The target is FliS, a flagellar export chaperone from Pseudoalteromonas. Its site combines a largely nonpolar helical surface with an extended strand near the N-terminus.

Target sequence: MNLRANTYQKAQKELSLSEANPHQVIQILMREFLTQVYQAKAFINRKEIEAKNNSIKKAISIIGGLKGGLNFEQGGGIADNLNNLYDYMVVRLSEANMQNSVEILDEVNELFSPIKEAWDGISEEDKKKGFVLIDKSGA

Starting nanobody: QLQLVESGGGLVQAGGSMRLSCAASGSINFNIMGWHRQAPGKQRELVAAILVDIIVYDDSVKGRFTISRDNTKNTVYLQMNSLKVEDTAVYYCARIGMGGLGGLSYWGQGTQVTVSS

The two are predicted to dock like this:
Amino acid sequence: MNLRANTYQKAQKELSLSEANPHQVIQILMREFLTQVYQAKAFINRKEIEAKNNSIKKAISIIGGLKGGLNFEQGGGIADNLNNLYDYMVVRLSEANMQNSVEILDEVNELFSPIKEAWDGISEEDKKKGFVLIDKSGA
Amino acid sequence: QLQLVESGGGLVQAGGSMRLSCAASGSINFNIMGWHRQAPGKQRELVAAILVDIIVYDDSVKGRFTISRDNTKNTVYLQMNSLKVEDTAVYYCARIGMGGLGGLSYWGQGTQVTVSS
Repeated sequence: MNLRANTYQKAQKELSLSEANPHQVIQILMREFLTQVYQAKAFINRKEIEAKNNSIKKAISIIGGLKGGLNFEQGGGIADNLNNLYDYMVVRLSEANMQNSVEILDEVNELFSPIKEAWDGISEEDKKKGFVLIDKSGA
Repeated sequence: QLQLVESGGGLVQAGGSMRLSCAASGSINFNIMGWHRQAPGKQRELVAAILVDIIVYDDSVKGRFTISRDNTKNTVYLQMNSLKVEDTAVYYCARIGMGGLGGLSYWGQGTQVTVSS
């Protein structure tokens, strides 16, 4: 293991799955997004500029992953709306980074929280359908 | 749409090692990439996922399997060490997504991993 990676928290972060399904991977990433935004706010308040940059960069990377997973062919207007919202959040995160603005980070949290709540609220039946559908691409 | 091709499977003795590769037709940098497996008579399960520098492992493989990626080759790897007979499965690479539950990249034939005792 590379001890430098642990010191900077920007190399690799390993997380565990308890349910072996894609829904939980997305939940973990959404939780990590909020954690990174929270940390960025703390780093702004402590004037730790490099750590703040790294936290915001990781938050933007998580949005990129969520955006990259959208299915515009089957998701229709919902996928378009999420895509636009993710693009907006990336712009605002970049602006928060440049301005050292806790207020913009709070705006991003307010935009992101309902998305996470909706994802967390997906029923067990829908989780199973999602897992099966992911498995069936190509078969 | 991102196309994925798995390779690297085969026969290995228990305790051995094997490395799987997943070549992508485009950039994987901002995609959540995962390895899945399906053992005979069982449901397909996700074993590892990676997004940039964030990695997730199923508990059954943590410490034995390592997921990694090479952005210059658009390739995701799964290094499997200390293999057990129960790791025998067809292994599939896929992108993990939020929308449209059936909107993932193709699942090819996968790559068979057989661990003999």

None of these binders has been made or tested; structures and outcomes alike are computed. Numbering runs sequentially along each chain, without an antibody scheme. Each round makes replacements in the parent, the best design so far.

## Round 1: Positions 30 and 103

Gain, loss or no change from F30H+G103S?

Prediction: No change. In CDR1, F30 rests against target S61 and G64, whereas histidine only grazes G64 and G65. In CDR3, serine gives up glycine's faint touch on target N71. Neither original contact seems to matter much, and the starting design remains the parent.

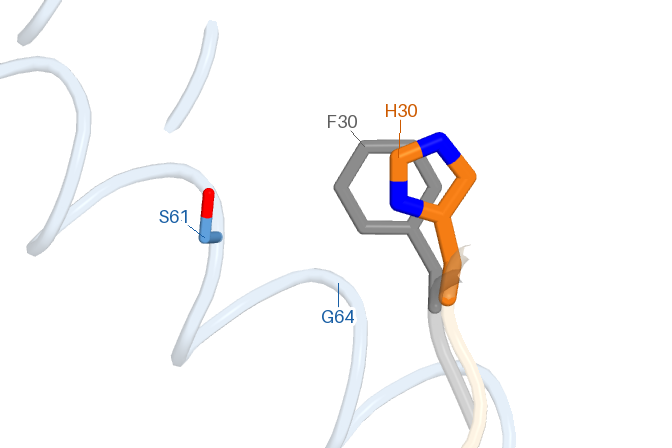
F30H, with the old side chain gray, the new one orange, and target S61 and G64 blue. In every panel, a dashed line is a polar contact in that particular model; the text goes by what most predictions agree on, which may be fewer bonds.

## Round 2: Positions 56 and 99

Good or bad for binding: V56F+G99F?

Prediction: Good. In CDR2, F56 keeps valine's contacts with target L15 and L17 and also reaches V25, I28 and L29. In CDR3, G99 has no steady partner, but phenylalanine settles against target L70, G75, I78, A79 and L82. Both rings plausibly help by burying nonpolar surface, though their shares cannot be separated. This design becomes the parent.

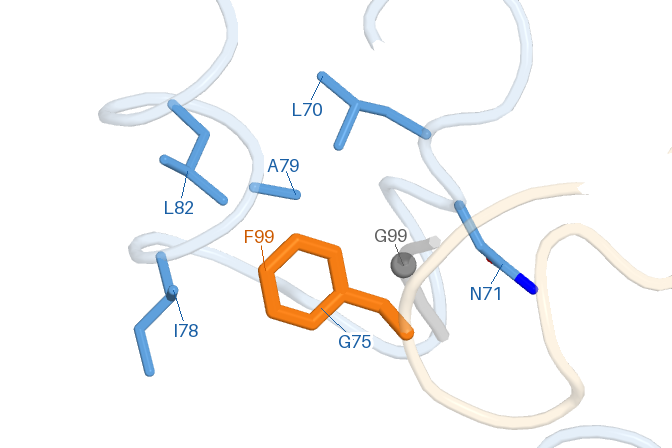
G99F with target L70, N71, G75, I78, A79 and L82.

## Round 3: Positions 30 and 105

Is the F30N+S105D variant likely to gain or lose affinity?

Prediction: Likely to gain. N30 makes the same backbone hydrogen bond to target G65 as the parent's F30, and position 105 has no steady contact before or after. Elsewhere, binder A49 meets target V25 and binder F99 meets N71, while backbone bonds to target G69 and G130 disappear. These contacts do not clearly explain the gain. Both replacements join the parent.

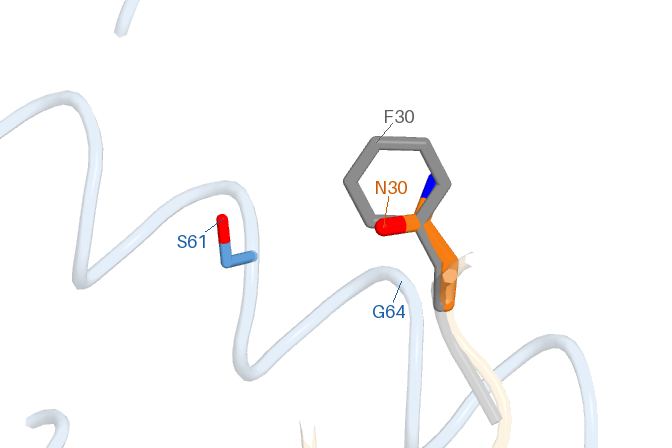
F30N with target S61 and G64.

## Round 4: Positions 56 and 99

Is binding lower or higher after F56A+F99G?

Prediction: Much lower. A56 still touches target L15 and L17 but cannot reach V25, I28 or L29. G99 merely brushes target G69 and N71, leaving the patch around L70 and L82. The two rings together appear to supply important hydrophobic contact, and the parent keeps them.

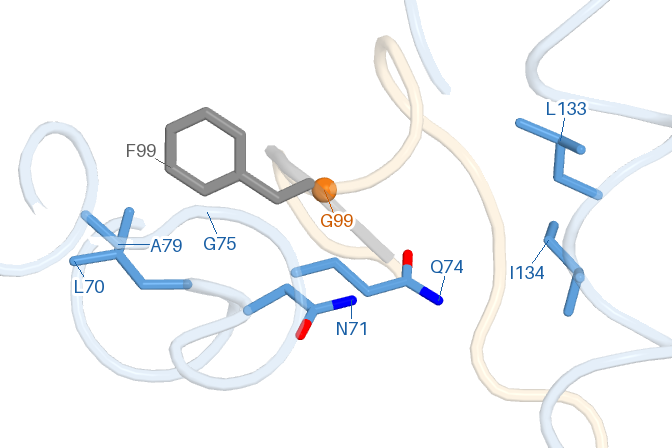
F99G with target L70, N71, G75 and A79.

## Round 5: Positions 56 and 99

How does F56V+F99I affect recognition of the target?

Prediction: Recognition suffers greatly. V56 contacts target L15, L17 and I28 but misses V25 and L29. I99 retains target L70, G75 and A79 but loses N71 and L82. Being nonpolar is apparently not enough, as these branched side chains lack phenylalanine's reach. The parent stands.

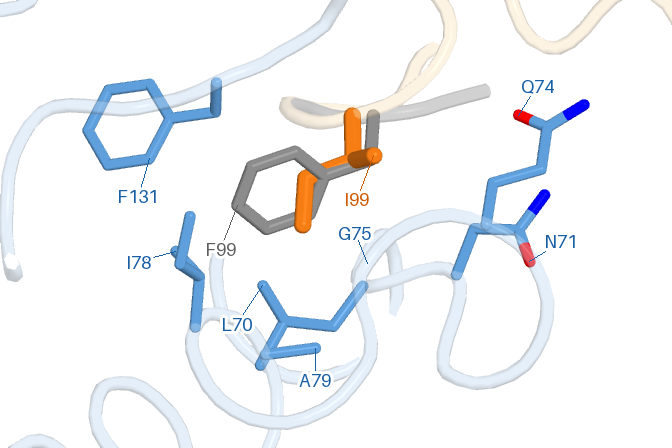
F99I with target L70, N71, G75, I78 and A79.

## Round 6: Positions 30 and 54

Gain, loss or no change from N30L+I54E?

Prediction: Loss. L30 keeps the backbone bond to target G65 and adds contact with S61 and G64. I54 lies against target L29, K58 and I62; glutamate forms a salt bridge with K58 but leaves I62 and sits near the target's negative E32. Repulsion and a charge beside nonpolar surface may outweigh the bridge. Neither replacement is kept.

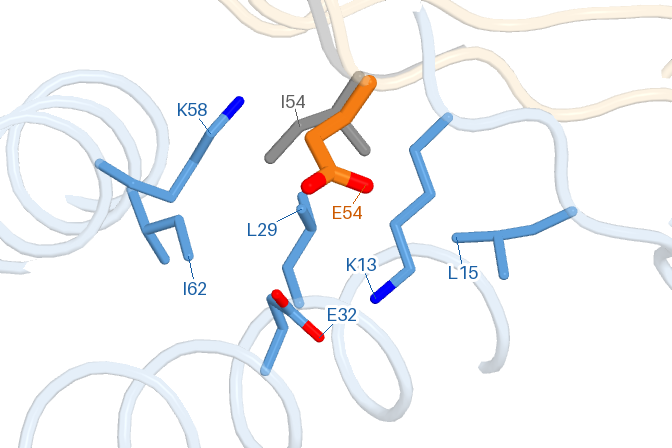
I54E with target K13, L29, E32, K58 and I62.

## Round 7: Positions 97 and 100

Good or bad for binding: G97W+G100T?

Prediction: Very bad. Both glycines only skim the target. W97 presses against target G69, L70 and N71, while T100 grazes G130. However, binder N30 and R95 lose their hydrogen bonds to target G65 and G68. The glycines may allow a loop shape that larger residues disturb. The parent is unchanged.

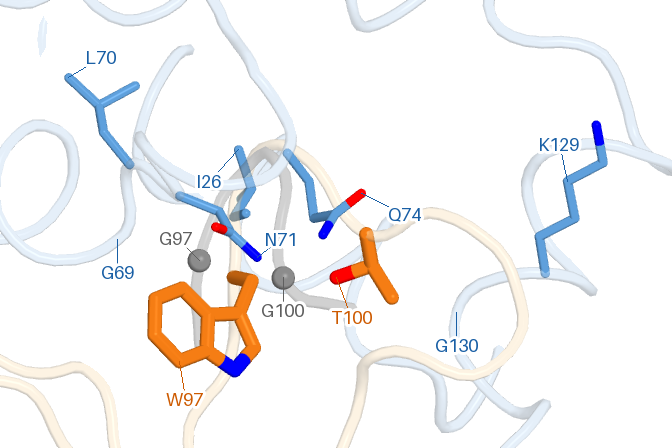
G97W+G100T with target G69, L70, N71, Q74 and G130.

## Round 8: Positions 98 and 101

Is the M98I+L101T variant likely to gain or lose affinity?

Prediction: Likely to lose. The long, flexible M98 reaches among target I26, M30, L82, Y86 and W119. Isoleucine keeps only W119 of these, although it adds a backbone bond to target G69. Position 101 has no steady contact either way, so the missing methionine is the likelier cause. The parent stays.

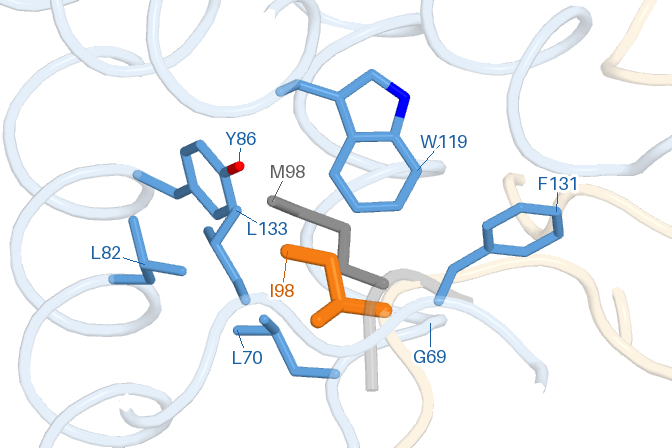
M98I with target G69, L82, Y86 and W119.

## Round 9: Positions 53 and 56

Is binding lower or higher after D53V+F56V?

Prediction: Lower. V53 preserves the backbone bond to target K13 but trades aspartate's salt bridge with K58 for nonpolar contact with K58 and I62. V56 holds only target L17 and V25, and binder I54 slips off K58 and I62. Losing either the charge pair or the ring could contribute. Neither replacement carries forward.

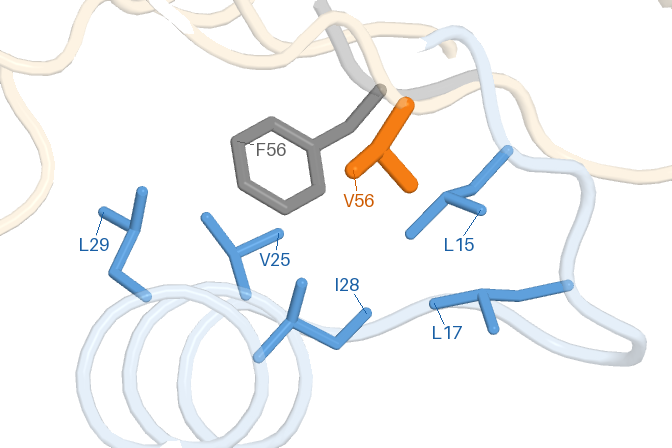
F56V with target L15, L17, V25, I28 and L29.

## Round 10: Positions 56 and 99

What does F56W+F99R do to recognition of the target?

Prediction: Recognition suffers greatly. The binder shifts, and W56 retains only target V25 and I28. R99 abandons the patch around target L70 for G130. Tryptophan may be too bulky for its place, and charged arginine is probably a poor match for a leucine-lined surface. The parent stands.

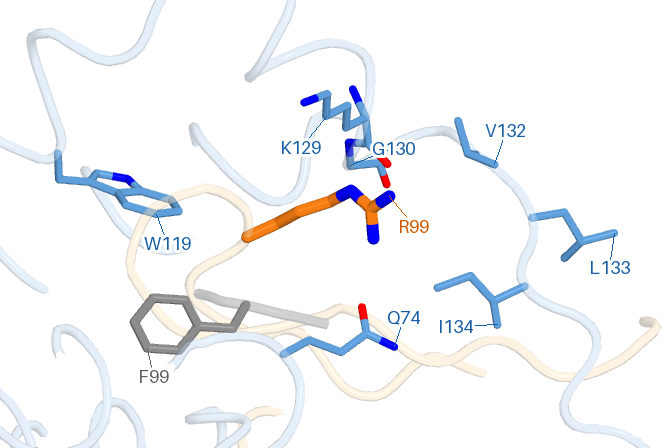
F99R with target Q74, W119, K129 and G130.

## Round 11: Positions 51 and 101

Gain, loss or no change from L51V+L101Q?

Prediction: A large loss. L51 spans target L29, I62 and G65, while the shorter valine reaches only L29. Q101 lightly touches target Q74 and K129, whereas leucine has no steady partner. Poorer filling at position 51 is a plausible cause, though it is not isolated. The parent is retained.

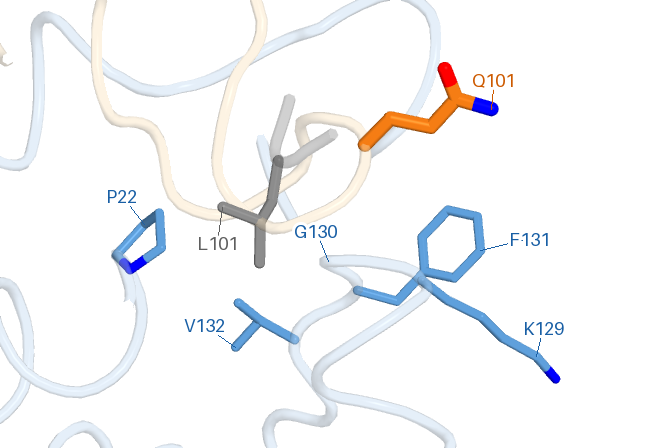
L101Q with target K129, G130, F131 and V132.

## Round 12: Positions 51 and 56

Good or bad for binding: L51F+F56Y?

Prediction: Bad. F51 keeps leucine's partners and adds target S61. Y56 hydrogen-bonds to target Q24 but leaves L15, L17 and L29. The binder moves, and its N30 and I32 lose their hold on target G65. Accommodating the extra bulk or the hydroxyl seems to cost more than the new contacts return. The parent stays.

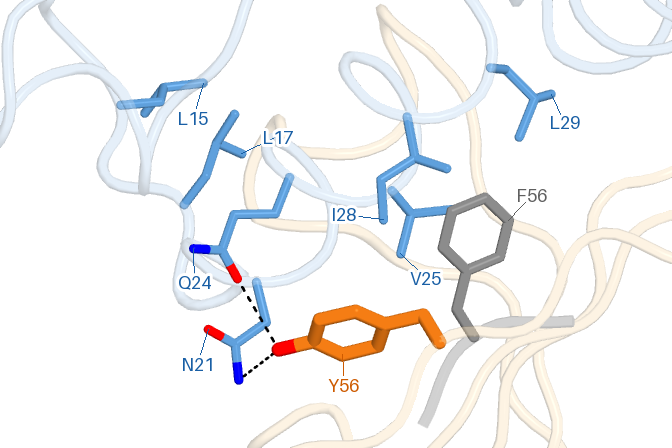
F56Y with target L15, L17, Q24, V25, I28 and L29.

## Round 13: Positions 51 and 99

Is the L51G+F99P variant likely to gain or lose affinity?

Prediction: Likely to lose a great deal. G51 gives up target L29, I62 and G65 and just brushes Q12. P99 meets target W119 and F131 instead of the L70 patch. The binder repositions, and its D53 loses the salt bridge to target K58. Both replacements remove nonpolar bulk and may also reshape their loops. Neither is kept.

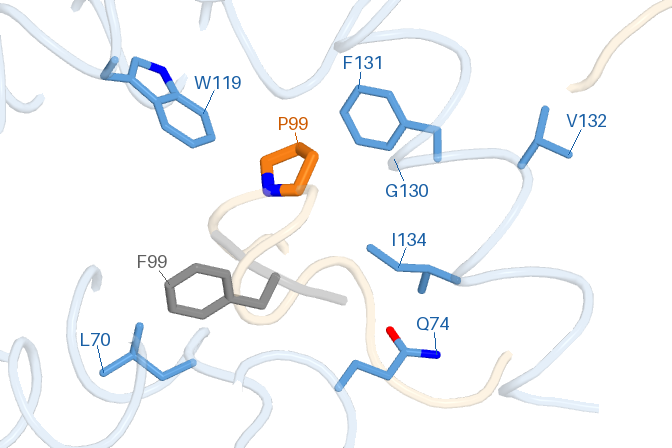
F99P with target L70, W119 and F131.

## Round 14: Positions 32 and 49

Is binding lower or higher after I32W+A49T?

Prediction: Much lower. In the parent, I32 sits against target L29 and G65, and A49 against V25. The variant cannot be placed reliably on the target, so its contacts are unknown. Crowding by tryptophan, or a hydroxyl beside nonpolar surface, are only possible explanations. The parent is unchanged.

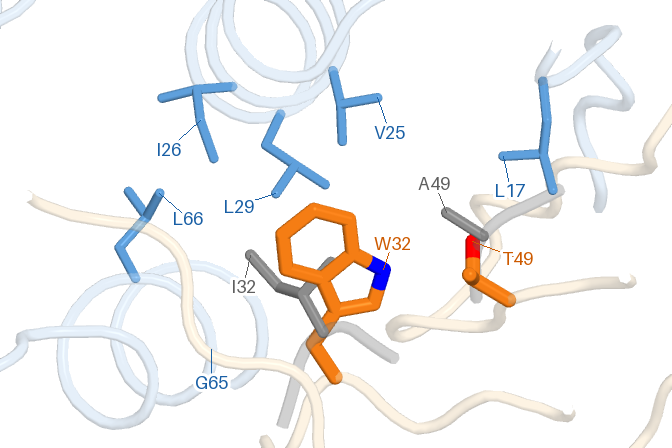
I32W+A49T with target V25, L29 and G65.

## Round 15: Positions 32 and 56

How well does the binder recognise the target after I32F+F56L?

Prediction: Recognition suffers greatly. The parent's I32 and F56 both touch target L29, but the variant has no dependable bound arrangement to compare. As in the previous round, an aromatic residue at position 32 accompanies this uncertainty, suggesting limited room there, though losing the ring at 56 may also matter. The parent stands.

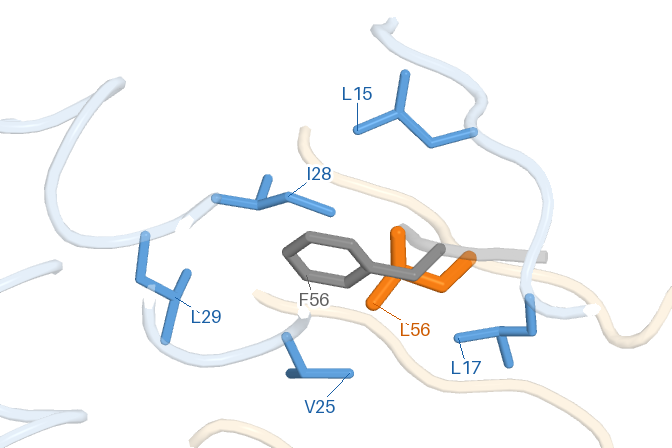
F56L with target L15, L17, V25, I28 and L29.

## What FliS wants from a binder

The best design comes from round 3 and carries F30N+V56F+G99F+S105D. It is predicted to be far better than the start, with a confidently modelled interface.

Final sequence: QLQLVESGGGLVQAGGSMRLSCAASGSINNNIMGWHRQAPGKQRELVAAILVDIIFYDDSVKGRFTISRDNTKNTVYLQMNSLKVEDTAVYYCARIGMFGLGGLDYWGQGTQVTVSS

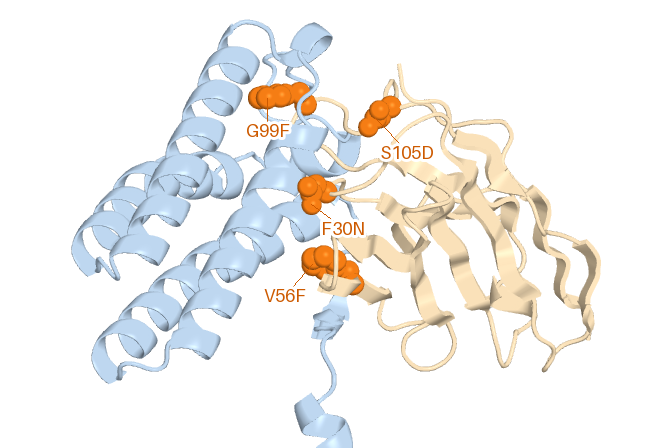
The final complex, with the target pale blue, the binder pale orange and side chains that differ from the start as orange spheres.

The predictions favor phenylalanine at binder position 56, bridging the target's strand and the helix bearing V25, and at 99, covering target L70, A79 and L82. They also favor a flexible methionine at 98, reaching target Y86 and W119, and medium-sized aliphatic side chains at 32, 51 and 54 around target L29.

Binder D53, I55 and Y57 pair through their backbones with target K13, L15 and L17, and D53 adds a salt bridge to K58. Position 30 accepts polar side chains.

Because the replacements come in pairs, each single-position preference is an inference. With that caution, the predictions argue against shrinking 51, 56 or 99, placing charge at 54 or 99, using tyrosine or tryptophan at 56, and adding bulk at 32 or at glycines 97 and 100.